Engineer: The target is a CoA-binding protein from a Spirochaetota bacterium, possibly one domain of it: MENLIRDYLIGKTFAVVGASRNPSKFGYQVFRNLLMRGKTVYPINPNIDEIDGIKVYKSIIEIPEVPFGAHFIVPPTVTEKVLEDVIKKGINYVWMQPGSESKRAIELCKNNGINVIYNRCILQIPV

The starting design is a 72-residue minibinder: GFFFKGKDVKLSKDETEEEILEILKENTEGFDELDEDIQKEVASDLKEIAEWGYTDAEKAFKYVLTLYIKNR

Computed backbone of the complex, before any changes:
């Protein structure tokens, strides 16, 4: 797991599924954390257009490139659904924040050759 | 801990945070013991989850508890 975390954090471009514009929410904190690490971030939320001046996409498919990784902070059944887009898009790294994972979501990643991180909170790793 | 006692309790996009707060108070044993600020934050989290089209109130609540326990 630690080698995967290191490899993930070397990447430059990330989708954040479950990004929020509300500063008190973990979806906002994850979005900001990746920005503070110097990453290009594509926030994904079907119900908002913008966070802090950054365009929000309704789906991973709409992103104009293939991100290095996809970060999940949504309920597990939403993770499972959106992973179909991750596979179609060709994204090779996934991080599921604690609570966003399921056994099925993890197996779906592994069965499709996607490097998956789970049971670890990015907010607890120094920037 | 918390025990969710309602059966088939649904969330919808049309509910306000106040309505979701009432759903939580009515259906979750122990919820009223939380600080009022925390109660409101949980209701706000469920509202964001409902906006994704997620309707299972019990699972949404358990997810939010996991966020507070494991992402701090």
């Amino acid at each position: 797991m630690e080698n995967l975390i290191r490899d993930y954090l070397i990447g430059k471009t990330f989708a954040v599924v479950g990004a929020s514009r509300n500063p008190s929410k973990f979806g906002y904190q994850v979005f900001r954390n990746l920005l503070m690490r110097g990453k290009t971030v594509y926030p994904i939320n079907p119900n908002i257009d913008e966070i802090d001046g950054i365009k929000v996409y309704k789906s991973i498919i709409e992103i104009p490139e293939v991100p290095f990784g996809a970060h999940f902070i949504v309920p597990p059944t939403v993770t499972e659904k959106v992973l179909e887009d991750v596979i179609k898009k060709g994204i090779n790294y996934v991080w599921m924040q604690p609570g966003s994972e399921s056994k099925r979501a993890i197996e779906l990643c592994k069965n499709n050759g996607i490097n998956v991180i789970y049971n670890r909170c990015i907010l607890q790793i120094p920037v | 801990g918390f025990f969710f006692k309602g059966k088939d309790v649904k969330l919808s996009k049309d509910e306000t945070e106040e309505e979701i707060l009432e759903i939580l108070k009515e259906n979750t044993e122990g919820f009223d013991e939380l600080d009022e600020d925390i109660q409101k934050e949980v209701a706000s989290d469920l509202k964001e989850i409902a906006e994704w089209g997620y309707t299972d109130a019990e699972k949404a609540f358990k997810y939010v508890l996991t966020l507070y326990i494991k992402n701090r």

What does the site look like?

Analyst: It is mostly loops and short helical stretches. The target offers a positive charge at Lys25, an aromatic ring at Phe26, a largely nonpolar run from Ile73 to Val78, and a loop from Gln97 to Ser100. All structures and binding effects here are computed predictions, not experimental findings.

Engineer: Binder Asp45, in helix 2, forms a salt bridge with target Lys25. Is Asp45→Val an upgrade or a downgrade?

Analyst: A large predicted downgrade. No reliable bound arrangement emerges, plausibly because valine cannot pair with the lysine's charge.

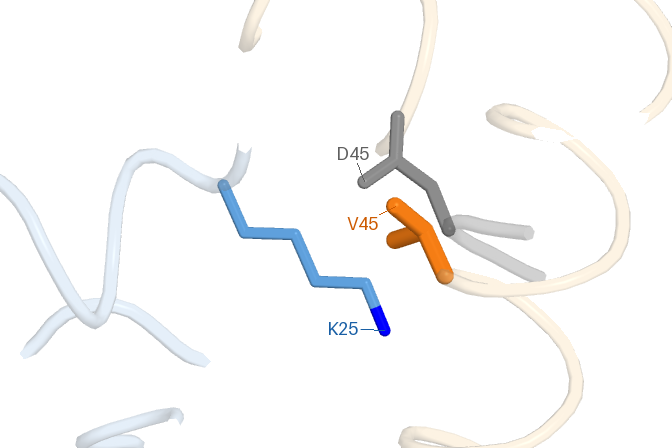
Asp45→Val is shown beside target Lys25, with the old side chain gray, the new one orange and the target blue. Here and below, any dashes link polar atoms that lie close in one sampled model; some don't hold up in repeat predictions, and the text doesn't count them.

Engineer: Binder Leu67, in helix 3, rests against target Phe26 and Ile73. Does Leu67→Ile undermine the starting design?

Analyst: Yes, it severely undermines predicted binding, leaving the binder's placement uncertain. Branching nearer the backbone may fit this nonpolar patch poorly.

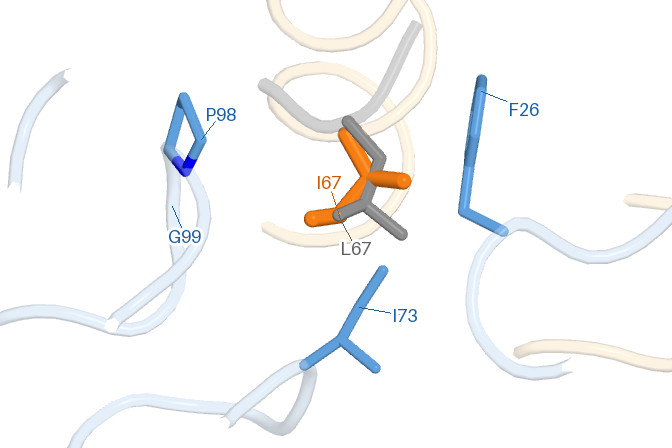
Leu67→Ile appears with target Phe26 and Ile73.

Engineer: Binder Tyr63, in helix 3, touches target Val74, Pro75 and Gly99 and hydrogen-bonds to the backbone of Ile73 and Val74. What happens to affinity with Tyr63→Met?

Analyst: Predicted affinity falls sharply, with no dependable pose. Methionine probably cannot replace the ring and its hydroxyl.

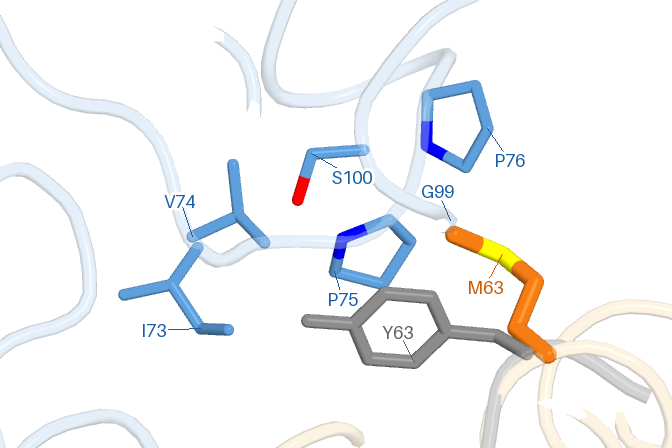
Tyr63→Met is overlaid on the earlier pose near target Ile73, Val74 and Pro75.

Engineer: Is Asp45→Asn, at the salt bridge to target Lys25, beneficial?

Analyst: No, it is predicted to be very detrimental. Asparagine still touches Lys25 but loses the bridge, and binder Glu41 loses its bonds to target Ser24 and Lys25. Together with valine, this suggests that the charge matters.

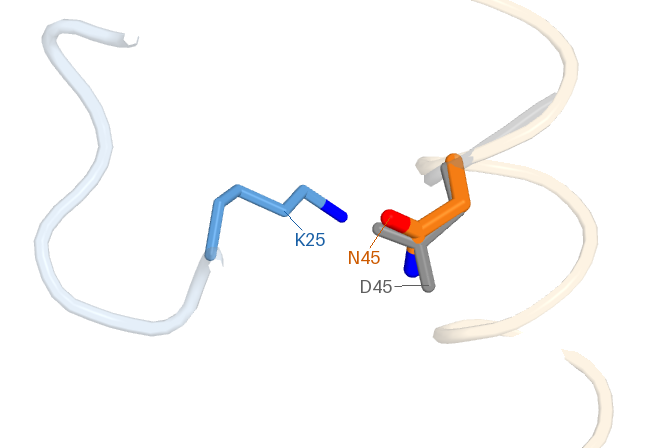
Asp45→Asn is shown beside target Lys25.

Engineer: Binder Lys70, in helix 3, lies against target Pro98. Weaker or stronger with Lys70→Leu?

Analyst: Much weaker, as modelled. Leucine still meets Pro98, but hydrogen bonds vanish from binder Glu41 to target Ser24 and from binder Tyr63 to target Ile73. Nonpolar contact alone seems insufficient here.

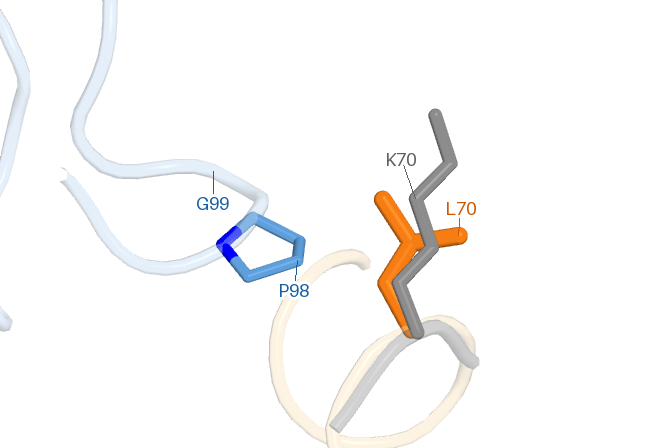
Lys70→Leu appears with target Pro98 and Gly99.

Engineer: Binder Ser44, in helix 2, hydrogen-bonds to target Lys25, while Leu67 meets target Phe26 and Ile73. Is Ser44→Tyr with Leu67→Val an upgrade or a downgrade?

Analyst: A steep predicted downgrade, without a credible docking. Tyrosine's bulk or valine's shorter reach could be responsible.

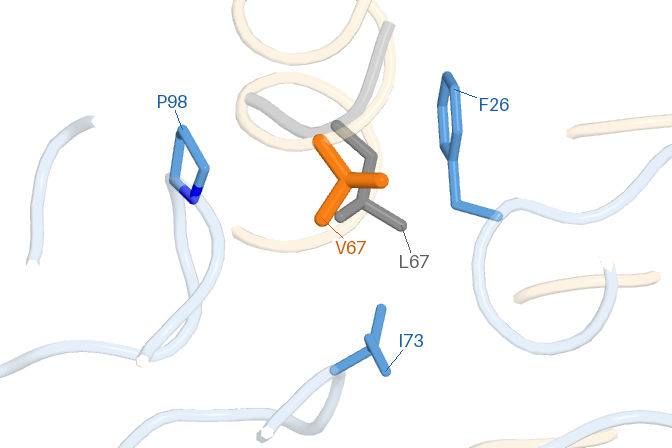
Leu67→Val is shown with target Phe26, Ile73 and Pro98.

Engineer: Asn71, in the binder's tail, touches target Phe26, Pro98 and Cys121 and hydrogen-bonds to Gln97 and the Pro98 backbone. Does Asn71→Ala undermine binding?

Analyst: Yes, badly, in the prediction, and the complex becomes uncertain. Losing the amide probably removes a polar anchor.

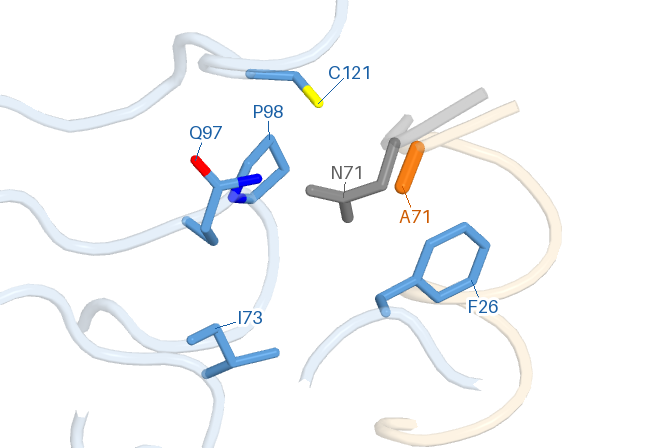
Asn71→Ala appears among target Phe26, Gln97, Pro98 and Cys121.

Engineer: Binder Ile23, in helix 1, has no stable target contact, while Ile49, in helix 2, touches target Pro75. What happens to affinity with Ile23→Leu plus Ile49→Ala?

Analyst: Predicted affinity rises, making this the best design so far. Leu23 stays off the interface and Ala49 only grazes Pro75. Binder Tyr54 gains contact with target Pro76 and Thr77, although Glu41 loses its bonds to target Ser24 and Lys25. Alanine may make room for Tyr54, but neither edit is tested alone. Both carry forward.

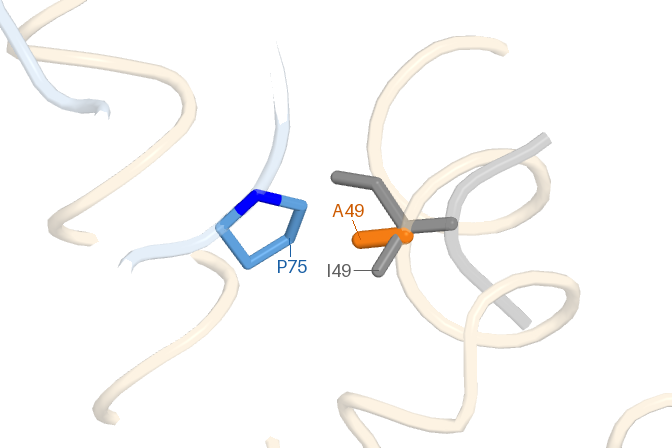
Ile49→Ala is shown beside target Pro75.

Engineer: Tyr54, in a binder loop, now lies along target Pro75, Pro76 and Thr77. Is Tyr54→Phe beneficial?

Analyst: No, it is computed to be highly detrimental, with no trustworthy pose. Only the hydroxyl is removed, so it appears important, though the contacts do not show why.

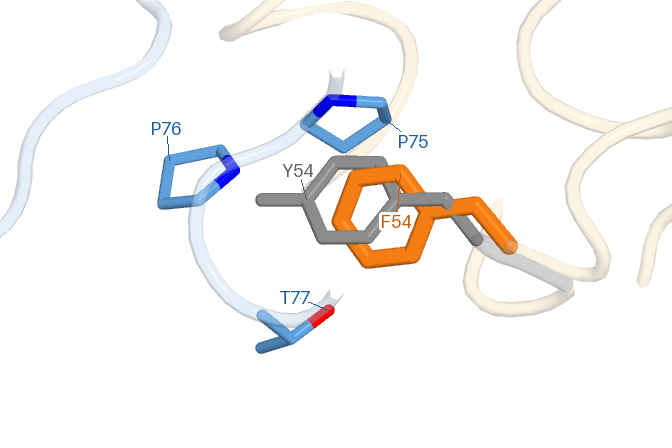
Tyr54→Phe appears with target Pro75, Pro76 and Thr77.

Engineer: Tyr54 covers that stretch, and binder Tyr63 meets target Val74, Pro75 and Gly99. Weaker or stronger with Tyr54→Lys and Tyr63→Phe?

Analyst: Far weaker by prediction, and not reliably placed. The lost ring at 54 or the lost hydroxyl at either position might explain it.

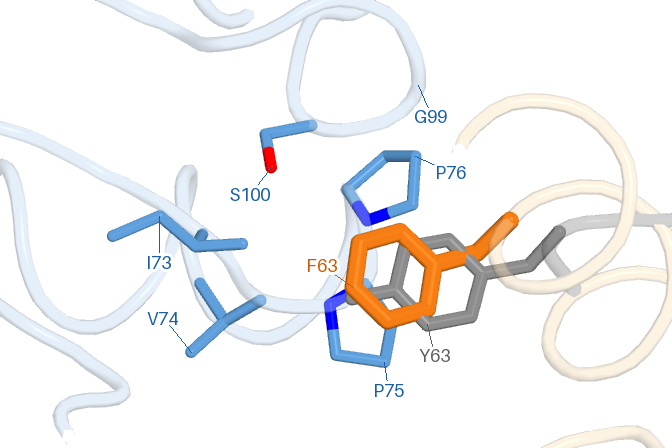
Tyr63→Phe is shown near target Val74, Pro75 and Gly99.

Engineer: Binder Tyr68, in helix 3, just brushes target Phe26. Is Tyr68→Lys an upgrade or a downgrade?

Analyst: A major predicted downgrade. Lysine brushes Phe26 too, so contacts do not explain it. Perhaps a positive charge is unwelcome near target Lys25.

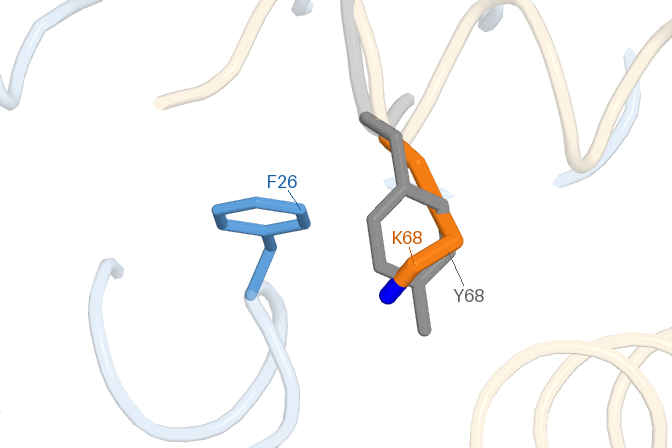
Tyr68→Lys appears beside target Phe26.

Engineer: Binder Trp52, in helix 2, nestles against target Gly18, Asn45, Pro46, Val74 and Val78, and Lys70 against target Pro98. Does Trp52→His with Lys70→Ala undermine that fit?

Analyst: Yes, predicted binding suffers greatly, and no clear pose remains. Histidine may be too small for tryptophan's broad patch, though trimming Lys70 could also contribute.

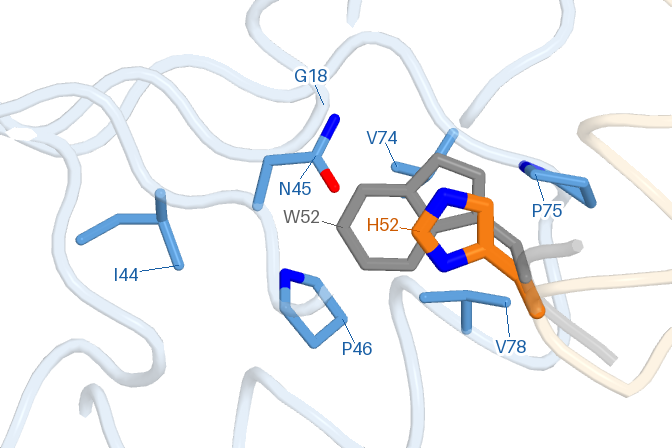
Trp52→His is shown among target Gly18, Asn45, Pro46, Val74 and Val78.

Engineer: What happens to affinity when Tyr63→Met enters the best design so far, where the ring contacts target Val74, Pro75 and Gly99?

Analyst: Predicted affinity again falls steeply, with placement unresolved. A flexible chain seems a poor substitute for a flat ring in either background.

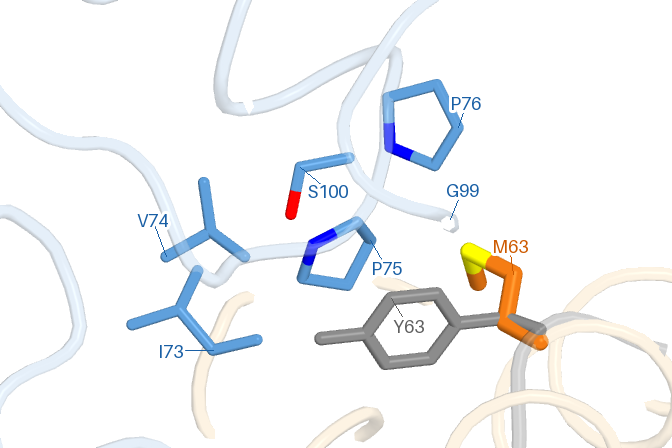
Tyr63→Met is overlaid on the earlier pose near target Val74, Pro75 and Gly99.

Engineer: Binder Asp45 pairs with target Lys25, and Tyr54 spans target Pro75 to Thr77. Is Asp45→Lys with Tyr54→Phe beneficial?

Analyst: No, it is strongly detrimental as modelled, giving no convincing complex. The lysines may repel, but Tyr54→Phe is already damaging alone.

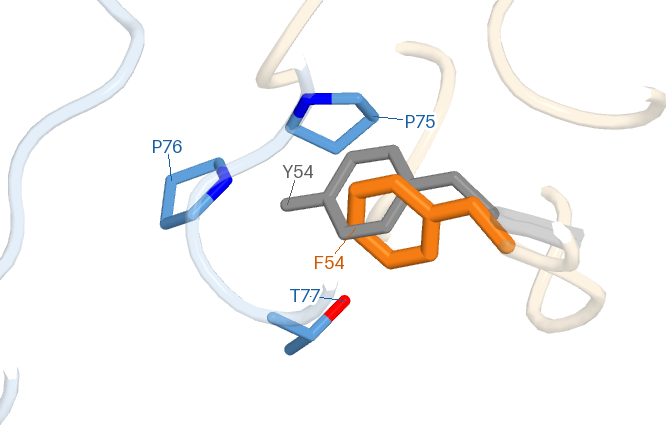
Tyr54→Phe is shown against target Pro75, Pro76 and Thr77.

Engineer: Binder Glu41, in helix 2, now skims target Ser24 and Lys25, while Tyr63 sits on target Val74, Pro75 and Gly99. Weaker or stronger with Glu41→Met and Tyr63→Ala?

Analyst: Much weaker, the prediction says, with no settled pose. Losing the ring is the likelier cause, given the Tyr63→Met variants, but the edits are not separated.

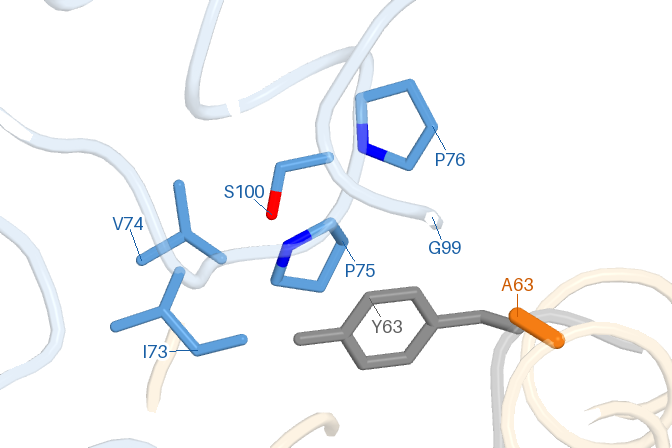
Tyr63→Ala is overlaid on the earlier pose beside target Val74, Pro75 and Gly99.

Engineer: Is Lys70→Ile, at the contact with target Pro98, an upgrade or a downgrade?

Analyst: A large predicted downgrade, and the docking is uncertain. As with leucine, a branched hydrocarbon may lack the charge or flexible reach needed here.

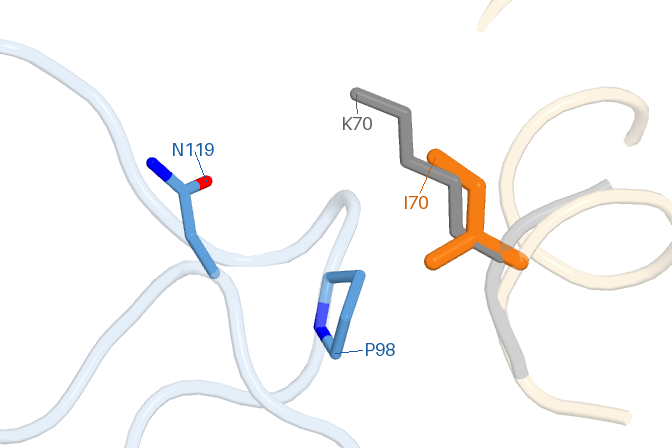
Lys70→Ile appears with target Pro98 and Asn119.

Engineer: Does Tyr54→Trp undermine the binder's fit along target Pro75, Pro76 and Thr77?

Analyst: Yes, expected binding drops heavily, without a reliable pose. Tryptophan is larger and, like phenylalanine, lacks the hydroxyl, so aromatic character alone seems inadequate.

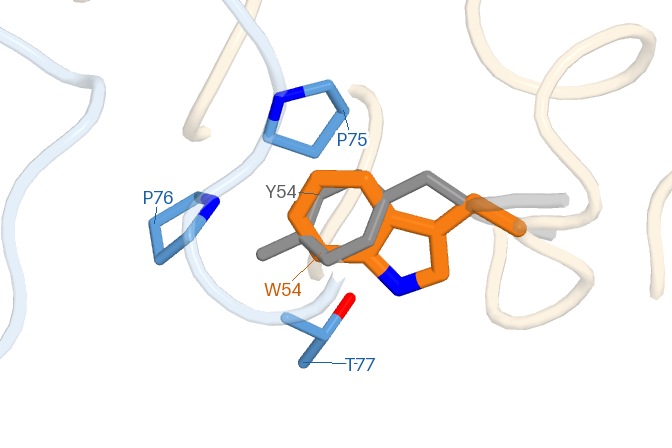
Tyr54→Trp is shown with target Pro75, Pro76 and Thr77.

Engineer: Binder Ile69, in helix 3, makes no lasting target contact. What happens to affinity with Ile69→Glu?

Analyst: Predicted affinity rises, and the edit is kept. Glu69 makes no lasting contact either, but binder Glu41 regains its salt bridge to target Lys25, and Lys70 gains a backbone hydrogen bond to target Gln124. Glutamate may help indirectly by settling the helix.

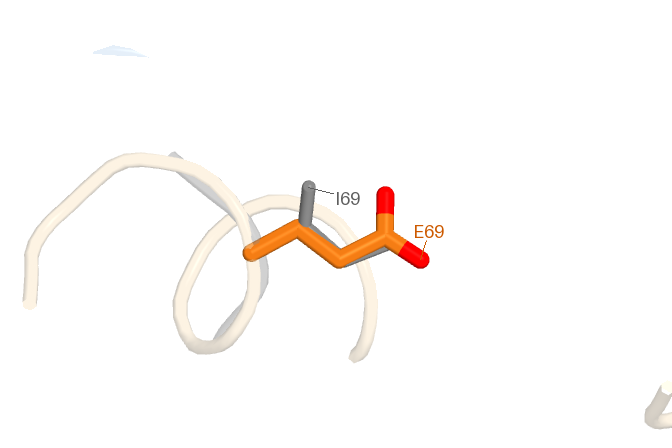
Ile69→Glu is shown with no target residue close enough to draw.

Engineer: Phe2, in the binder's opening loop, also lacks steady target contact. Is Phe2→Leu beneficial?

Analyst: Yes, it is predicted to be beneficial, and it stays. Leu2 remains off the interface and Glu41's bridge to target Lys25 disappears, so the contacts leave the gain unexplained.

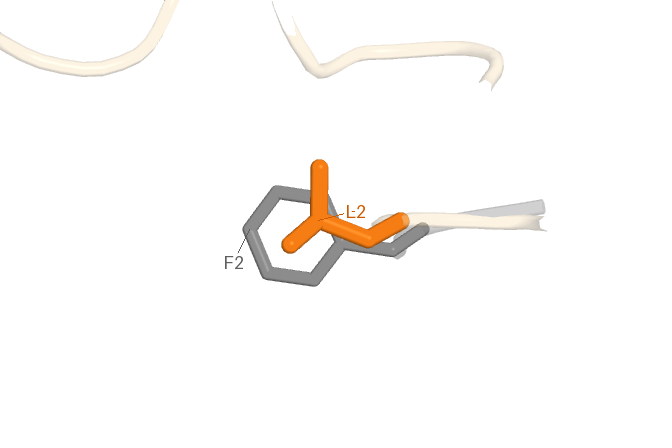
Phe2→Leu appears with no target residue nearby.

Engineer: Which design is best overall?

Analyst: The one carrying Phe2→Leu, Ile23→Leu, Ile49→Ala and Ile69→Glu: GLFFKGKDVKLSKDETEEEILELLKENTEGFDELDEDIQKEVASDLKEAAEWGYTDAEKAFKYVLTLYEKNR

It is predicted to bind far better than the start, with a confidently modelled interface.

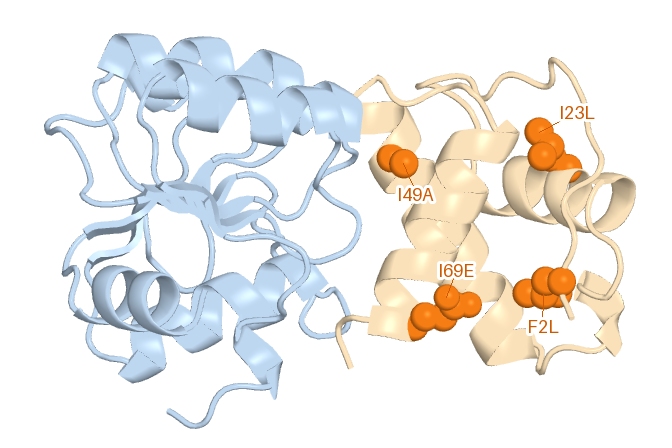
The final complex shows the target pale blue, the binder pale orange and the changed side chains as orange spheres.

Engineer: What does this target want from a binder?

Analyst: The predictions favor a negative Asp45 facing target Lys25, flanked by binder Ser44 and Glu48. They favor broad rings around the target's Val74 to Val78 stretch: Trp52, edited only in a pair, and tyrosines at 54 and 63. Binder Leu67, Tyr68 and Arg72 meet target Phe26, Thr66 and Lys70 rest on the target's Pro98–Gly99 loop, and Asn71 supplies an amide for target Gln97 and Pro98.

They disfavor neutralizing binder position 45, replacing the interface tyrosines, shrinking Asn71 or making position 70 hydrophobic, and even isoleucine at 67 is costly. The predicted gains come from keeping those side chains and editing positions off the interface, in one case together with a smaller residue at 49.